# Substitutions in a minibinder against a Roadblock/LAMTOR2 domain protein

The binder covers a surface formed by one helix and neighbouring loops of a Roadblock/LAMTOR2 domain-containing protein from Pseudomonadota. The helix presents a small nonpolar patch beside a run of charged side chains, and the loops carry acidic residues.

Target sequence: MNTLTHPGQSHPKASAARSILRELNASSNDIEASATMTTDGYIIAAVLGKDTDQDRFAAMSASLLALAERAADEVARGEMKQLLIEGSKGLMLLVKAGGDKVLAVAAKPTVNLGRIFLEARKSAAKIDQVIGNDY

Starting binder, 91 residues: SKEKEALQKLVEEIIEIIKKNVGNKEKALKEIEKAVEEFIKKNPSPKLIRTAERLLRLLRIYFAVIDDSSSGFDFVIRKVEEFAKINIDNQ

Modelled complex:
Amino acid sequence: MNTLTHPGQSHPKASAARSILRELNASSNDIEASATMTTDGYIIAAVLGKDTDQDRFAAMSASLLALAERAADEVARGEMKQLLIEGSKGLMLLVKAGGDKVLAVAAKPTVNLGRIFLEARKSAAKIDQVIGNDY
Amino acid sequence: SKEKEALQKLVEEIIEIIKKNVGNKEKALKEIEKAVEEFIKKNPSPKLIRTAERLLRLLRIYFAVIDDSSSGFDFVIRKVEEFAKINIDNQ
Repeated sequence: MNTLTHPGQSHPKASAARSILRELNASSNDIEASATMTTDGYIIAAVLGKDTDQDRFAAMSASLLALAERAADEVARGEMKQLLIEGSKGLMLLVKAGGDKVLAVAAKPTVNLGRIFLEARKSAAKIDQVIGNDY
Repeated sequence: SKEKEALQKLVEEIIEIIKKNVGNKEKALKEIEKAVEEFIKKNPSPKLIRTAERLLRLLRIYFAVIDDSSSGFDFVIRKVEEFAKINIDNQ
């Protein structure tokens, strides 16, 4: 049987995940972009800026995650939960969403750190719940 | 299911390739790429192809962050097992 996805079934998980990302981005004016992807670098949903190459962003995020996981394993820190990169023009936060997904968030340097950590973890949990239930 | 069994066999083959090639990650990855190519030729189902390609991307990523040590190869094996549990065994 040819069971390629029907047009109406192509990405119900992607649509729900994108709605969660839009809510996350709307929670603060300082959040500039967000995406959810698999740990192997497949983008499930994204709300990114016009100038962002999604494939390059996904590949970079997957490589950073893998290195962070290797580092945590090497120094016996257990499972990697999140990675923060703080740069002079803002931050990038990667939060594990279940065992095989990650939420990436980019924000301005003025973002409230406590708020972004809380909102990102809440959004990652919602994403894991929604995607984990749709297979 | 036959699809689940096919993917489980691919995972077993990949783990054996990793174990066989401790000390030479380039050779390990090359043999893995060949195994995935042959799997896709035998299993033209879009779902099987997609899962096998995701596994190969994962392997390329993790092999890039390890050295040739036994502990590095053990780390990759654990990641393959984790992938199988989530994306194959729990279908």

Residues below belong to the binder unless marked as the target's. On binder helix 3, Arg54 and Arg57 form salt bridges with target Asp40, while Ile61, Tyr62 and Val65 lie along the target helix. On helix 4, Phe75 rests against target Glu69, Arg70 and Asp73, and Ile86 reaches target Gly99 and Asp100. All structures and outcomes here are computed predictions, not laboratory measurements.

## Histidine in place of Ile66, methionine in place of Arg78

As a result of these two substitutions, predicted affinity falls far below that of the starting design. Ile66, in a loop, only grazes target Arg70, whereas Arg78 on helix 4 forms a salt bridge with target Asp73 that neutral methionine cannot make. That loss may matter, but the variant has no reliable modelled placement, and neither change is tested alone.

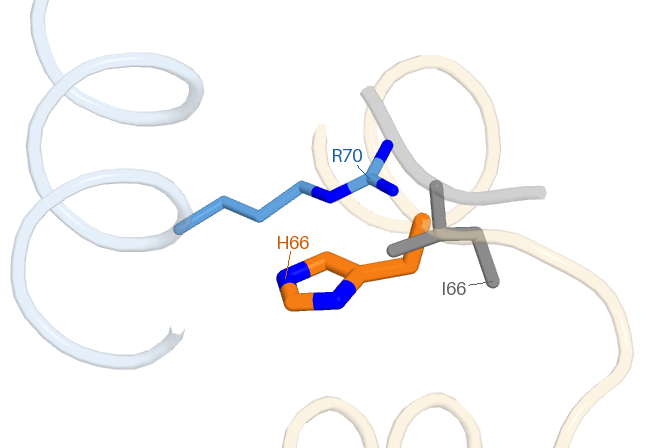
Histidine in place of Ile66, with the old side chain in gray, the new one in orange and target Arg70 in blue. Each close-up shows one of several predicted models, with close polar atoms joined by dashes; the text counts only contacts that most of the models share.

## Tyrosine in place of both Ile66 and Ser71

With the two tyrosines, the binder is predicted to bind much less readily. Ile66 and Ser71, the latter on helix 4, both sit at the edge of contact with target Arg70. Two large rings may crowd this spot, although there is no dependable bound structure to show it.

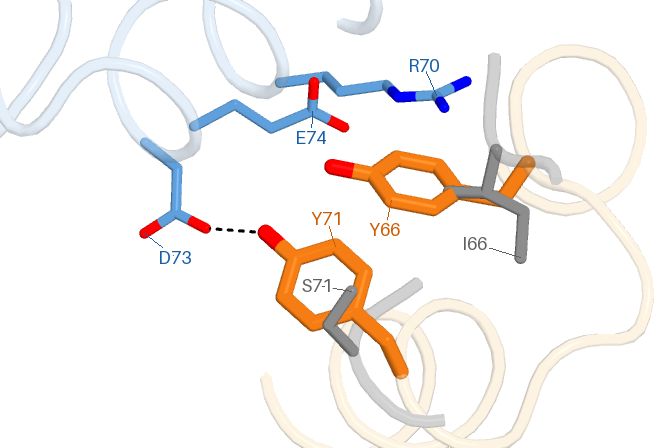
Tyrosines in place of Ile66 and Ser71, with target Arg70, Asp73 and Glu74.

## Methionine in place of Phe75

The design with methionine at 75 has weaker predicted binding than the current lead, still the starting sequence. Phenylalanine spans target Glu69, Arg70 and Asp73, while the methionine variant cannot be placed with confidence. A flat, rigid ring probably covers the carbon portions of these side chains better than a flexible chain does.

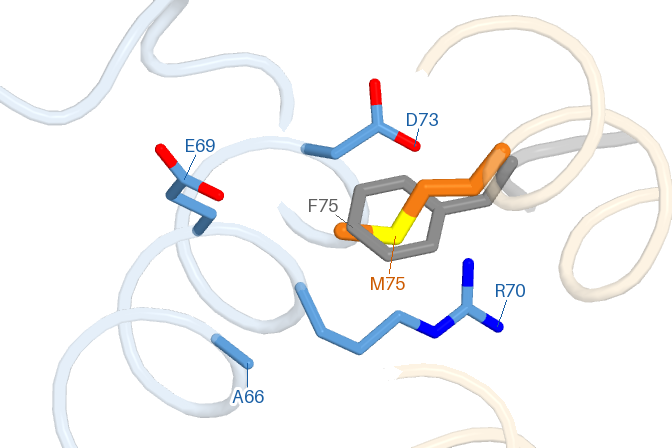
Methionine in place of Phe75, with target Ala66, Glu69, Arg70 and Asp73.

## Glutamate in place of Val65

Glutamate at 65 is predicted to leave binding about unchanged. Like valine, it sits against target Ala66 and Leu67, presumably through its methylene groups. Arg57 gains a contact with target Tyr42, but there is no net benefit and valine stays.

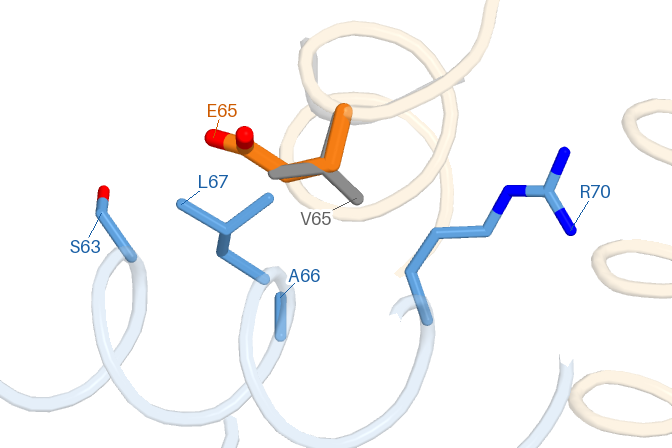
Glutamate in place of Val65, with target Ser63, Ala66, Leu67 and Arg70.

## Valine in place of Ile49, proline in place of Tyr62

For this pair on helix 3, the prediction is greatly reduced binding. Ile49 has no steady target contact, but Tyr62 lies against target Ala66 and Glu69 and hydrogen-bonds to the latter. Proline cannot donate that bond and tends to break helices. It is the likelier cause, though the pair is not separated and yields no trustworthy complex.

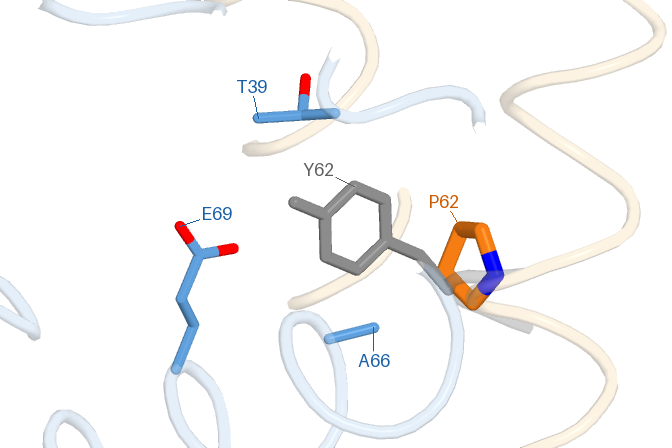
Proline in place of Tyr62, with target Thr39, Ala66 and Glu69.

## Isoleucine in place of Tyr62, glutamate in place of Gly72

As a result of these substitutions, predicted affinity decreases sharply. Isoleucine has no polar group to offer target Glu69, and glutamate adds bulk and charge on helix 4, where glycine just brushes target Arg70. Either could be responsible, and the variant's position on the target is unresolved.

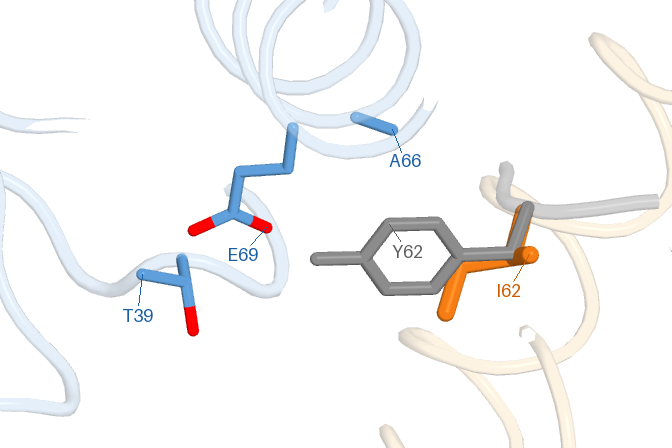
Isoleucine in place of Tyr62, with target Thr39, Ala66 and Glu69.

## Phenylalanine in place of Arg50

With phenylalanine at 50, the binder is predicted to bind more readily. The arginine on helix 3 makes no lasting contact, whereas the new ring settles against target Pro7, Tyr42 and Tyr135. Proline and tyrosine rings are good partners for an aromatic side chain, which probably explains the gain. Elsewhere, target Asp100 acquires a salt bridge from Arg54 and a hydrogen bond from Asn87, while Leu58 leaves target Asp40. This design becomes the current lead.

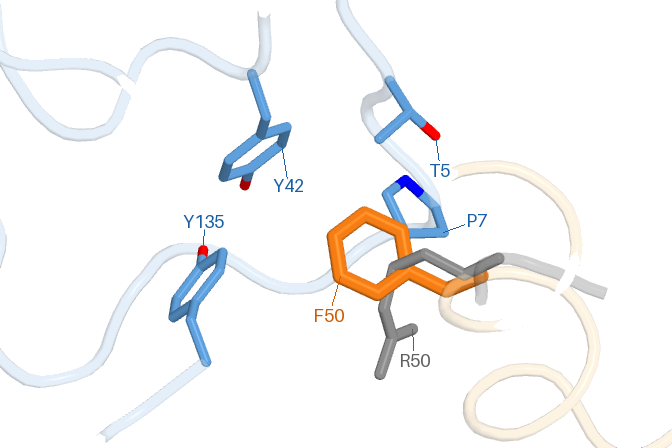
Phenylalanine in place of Arg50, with target Thr5, Pro7, Tyr42 and Tyr135.

## Valine in place of Ile61, serine in place of Gly72

The design with both substitutions has stronger predicted binding than the current lead. The shorter valine keeps isoleucine's contact with target Ala62 but no longer reaches target Asp40. Serine's small hydroxyl turns a marginal contact with target Arg70 into a hydrogen bond.

Ile66 now also rests on target Arg70, Leu58 returns to target Asp40, and Arg54 hydrogen-bonds to the backbone of target Tyr135. The gain cannot be assigned to either substitution, and both are carried forward.

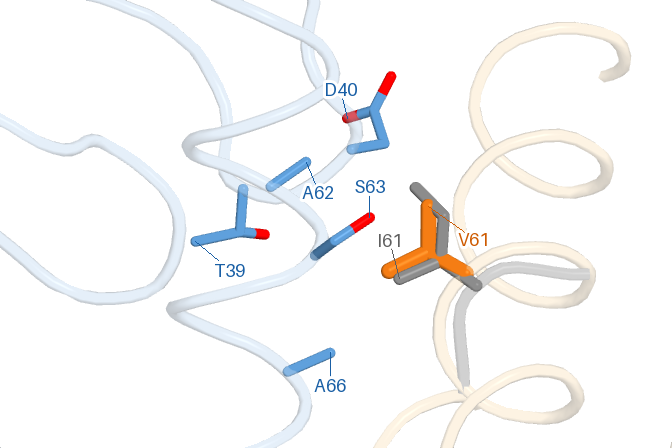
Valine in place of Ile61, with target Thr39, Asp40, Ala62, Ser63 and Ala66.

## Tryptophan in place of Phe75

Tryptophan at 75 is predicted to leave binding essentially unchanged. It covers target Glu69, Arg70 and Asp73 as phenylalanine does, suggesting that either ring suits the site. Leu58 gains contact with target Thr39, and Tyr62 loses its packing against target Glu69. The current lead stands.

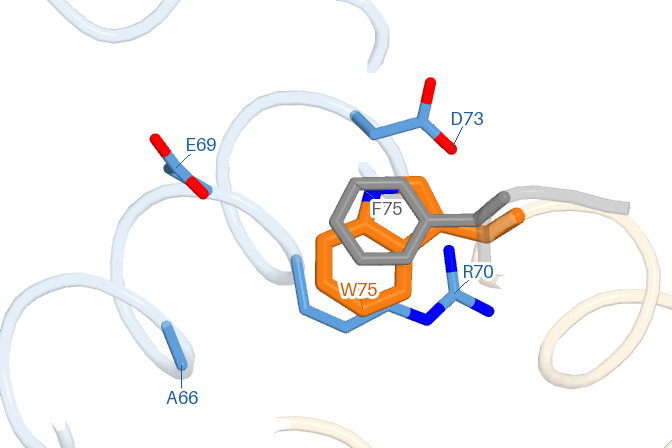
Tryptophan in place of Phe75, with target Ala66, Glu69, Arg70 and Asp73.

## Aspartate in place of Asn87

For aspartate at 87, on helix 4, the prediction is greatly reduced binding. Asparagine hydrogen-bonds to target Asp100, whereas the similarly sized aspartate sets a negative charge beside it, so repulsion is the likely cause. Arg54 loses its links to target Asp100 and the target Tyr135 backbone, and Tyr62 its packing against target Glu69. A new backbone hydrogen bond from Ile86 to target Asn133 does not compensate.

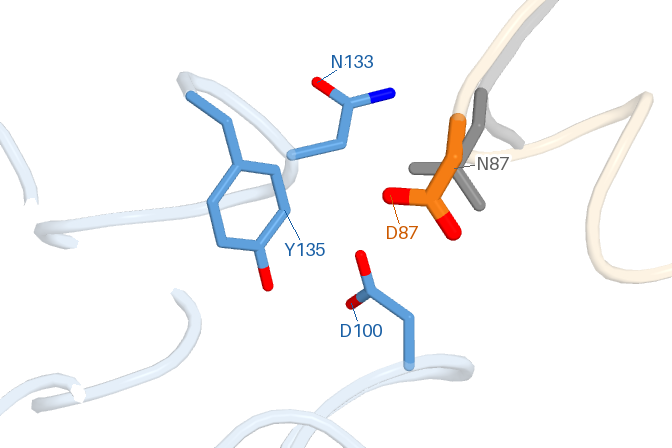
Aspartate in place of Asn87, with target Asp100, Asn133 and Tyr135.

## Lysine in place of Arg54

With lysine at 54, predicted affinity holds. Arginine bridges target Asp40 and Asp100 and contacts target Thr38 and Tyr135, while lysine keeps only the bridge to target Asp100 and packing against target Tyr135. Other contacts shift both ways: Val61 reaches target Asp40, for example, and Asn87 releases target Asp100. Positive charge appears to matter more than arginine's shape, but the substitution is not adopted.

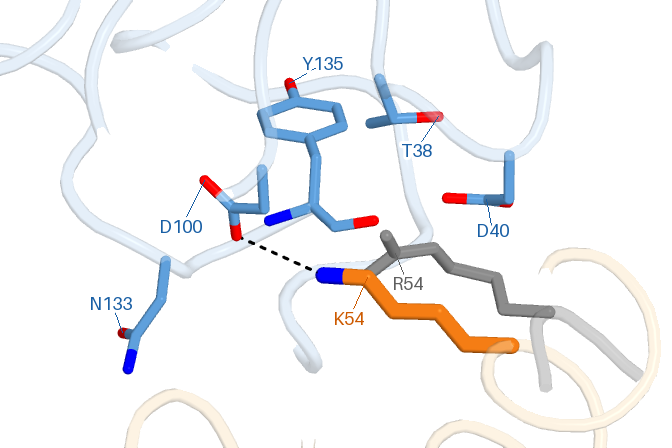
Lysine in place of Arg54, with target Thr38, Asp40, Asp100, Asn133 and Tyr135.

## Glutamate in place of Arg57

Given glutamate at 57, the binder is expected to bind far less readily. Arginine holds target Asp40 through packing, a salt bridge and a hydrogen bond to its backbone. Glutamate only skims target Leu4 and Asp40, consistent with an acidic loop disfavoring another acid. Arg54 also loses its hydrogen bond to target Tyr135, and Tyr62 its packing against target Glu69.

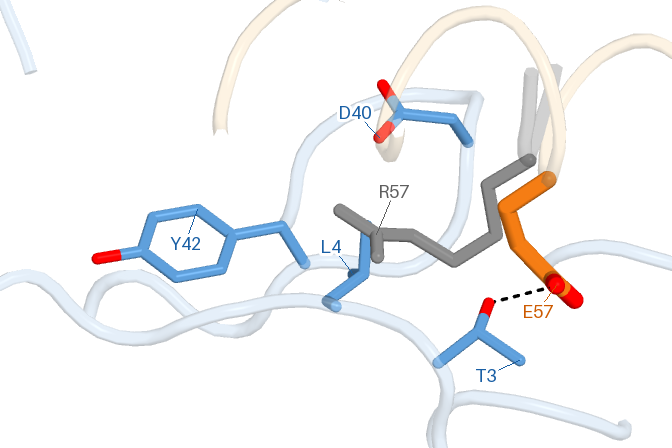
Glutamate in place of Arg57, with target Thr3, Leu4, Asp40 and Tyr42.

## Alanine in place of Ile66, arginine in place of Phe75

This design has much weaker predicted binding than the current lead. Alanine scarcely reaches target Arg70, and Arg75 trades the ring's packing for a salt bridge with target Asp73, bringing its positive charge near target Arg70. Ser71 and Ser72 lose their hydrogen bonds to that target arginine, which instead engages Asp67 and the Val65 backbone. Asp67 also nears target Glu74, and Arg78 loses its salt bridge. Lost packing and repulsion plausibly both contribute.

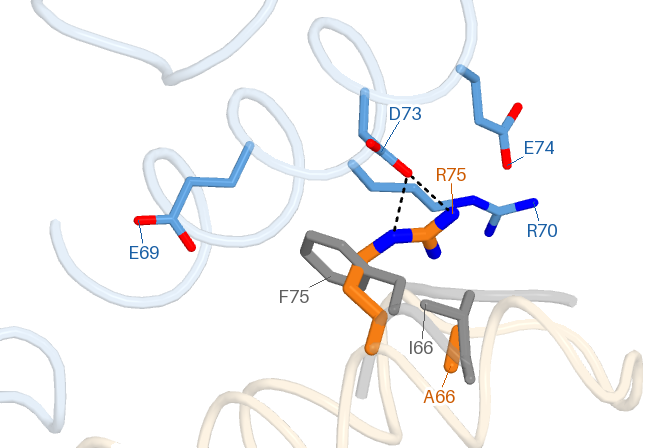
Alanine in place of Ile66 and arginine in place of Phe75, with target Glu69, Arg70, Asp73 and Glu74.

## Aspartate in place of Arg54

Aspartate at 54 is predicted to weaken binding severely. No reliable bound arrangement emerges, but the substitution puts an acid where arginine pairs with target Asp40 and Asp100. Since lysine is tolerated, charge reversal is the likely problem, perhaps along with shorter reach.

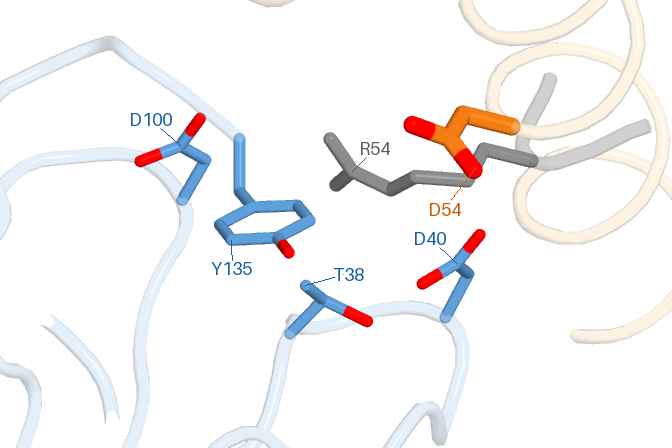
Aspartate in place of Arg54, with target Thr38, Asp40, Asp100 and Tyr135.

## Tryptophan in place of Ser71, tyrosine in place of Ile86

For this pair on helix 4, the prediction is a large loss of binding. In the current lead, Ser71 hydrogen-bonds to target Arg70, and Ile86 fits against target Gly99, Asp100 and Asn133. Either ring may be too bulky, but the variant's placement is too uncertain to tell.

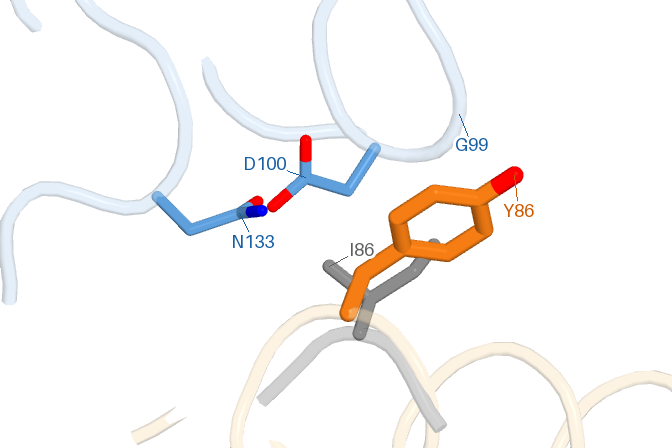
Tyrosine in place of Ile86, with target Gly99, Asp100 and Asn133.

## Lysine in place of Tyr62, tryptophan in place of Phe75

As a result of these substitutions, predicted affinity increases. Lysine replaces tyrosine's packing and hydrogen bond with a salt bridge to target Glu69, while tryptophan keeps phenylalanine's partners. Leu58 loses contact with target Asp40, and Ser71 its hydrogen bond to target Arg70. Because tryptophan alone makes little difference on the same lead, the gain probably comes from lysine's charge pairing, by itself or together with the larger ring. This design becomes the current lead.

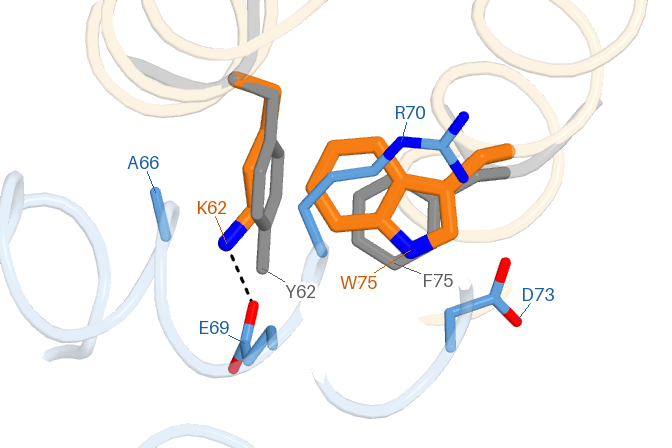
Lysine in place of Tyr62 and tryptophan in place of Phe75, with target Ala66, Glu69, Arg70 and Asp73.

## Histidine in place of Asn43, alanine in place of Ile77

With these two changes, the binder is predicted to bind much as before. Neither loop position 43 nor position 77 on helix 4 has a steady target contact before or after, and neither substitution is kept.

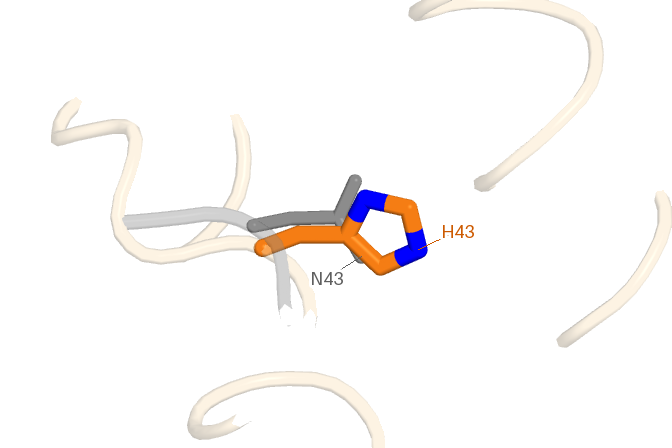
Histidine in place of Asn43, with no target residue close enough to draw.

## Lysine in place of Glu16, glycine in place of Ala84

This design's predicted binding is on par with that of the current lead. Position 16 on helix 1 and position 84 on helix 4 make no persistent target contact in either form. Lys79 regains a salt bridge with target Glu69, present in the starting design, without evident benefit. The lead is unchanged.

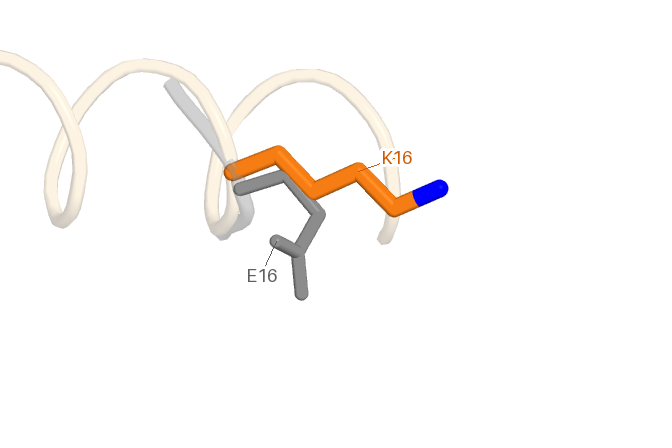
Lysine in place of Glu16, with no target residue close enough to draw.

## The resulting binder and the target's preferences

The best design carries Phe50, Val61, Lys62, Ser72 and Trp75. Its predicted binding is far better than that of the starting design, and its interface is modelled with confidence.

Final sequence: SKEKEALQKLVEEIIEIIKKNVGNKEKALKEIEKAVEEFIKKNPSPKLIFTAERLLRLLRVKFAVIDDSSSSFDWVIRKVEEFAKINIDNQ

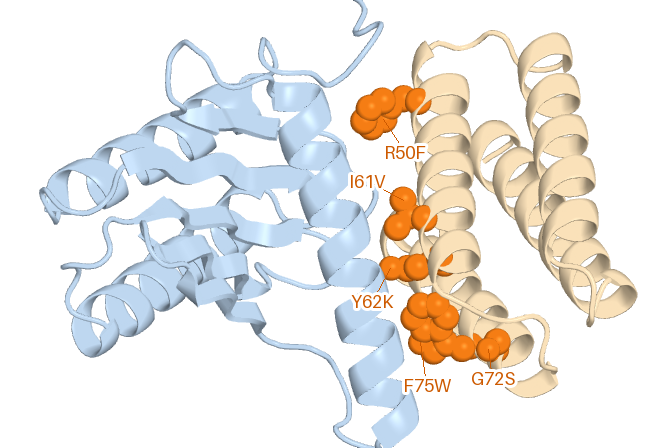
The whole final complex, with the target pale blue, the binder pale orange and side chains that differ from the start as orange spheres.

The predictions favor two aromatic anchors: phenylalanine at 50 against target Pro7, Tyr42 and Tyr135, and phenylalanine or tryptophan at 75 across target Glu69, Arg70 and Asp73. They also favor positive side chains facing the target's acids, with 54 and 57 at the target's Asp40 and Asp100 loops and, alongside Trp75, lysine at 62 beside target Glu69. Arg78 pairs with target Asp73, though its contribution is not isolated, and neutral asparagine suits position 87.

The best design completes the interface with valines at 61 and 65 on the target helix's nonpolar patch, Ile86 by target Gly99, and Ile66 and Ser72 at target Arg70. Position 65 also tolerates glutamate.

The predictions disfavor acids at 54, 57 and 87 and loss of the ring at 75. On the weaker evidence of paired substitutions, they also argue against proline or isoleucine at 62 and large aromatics at 66, 71 and 86.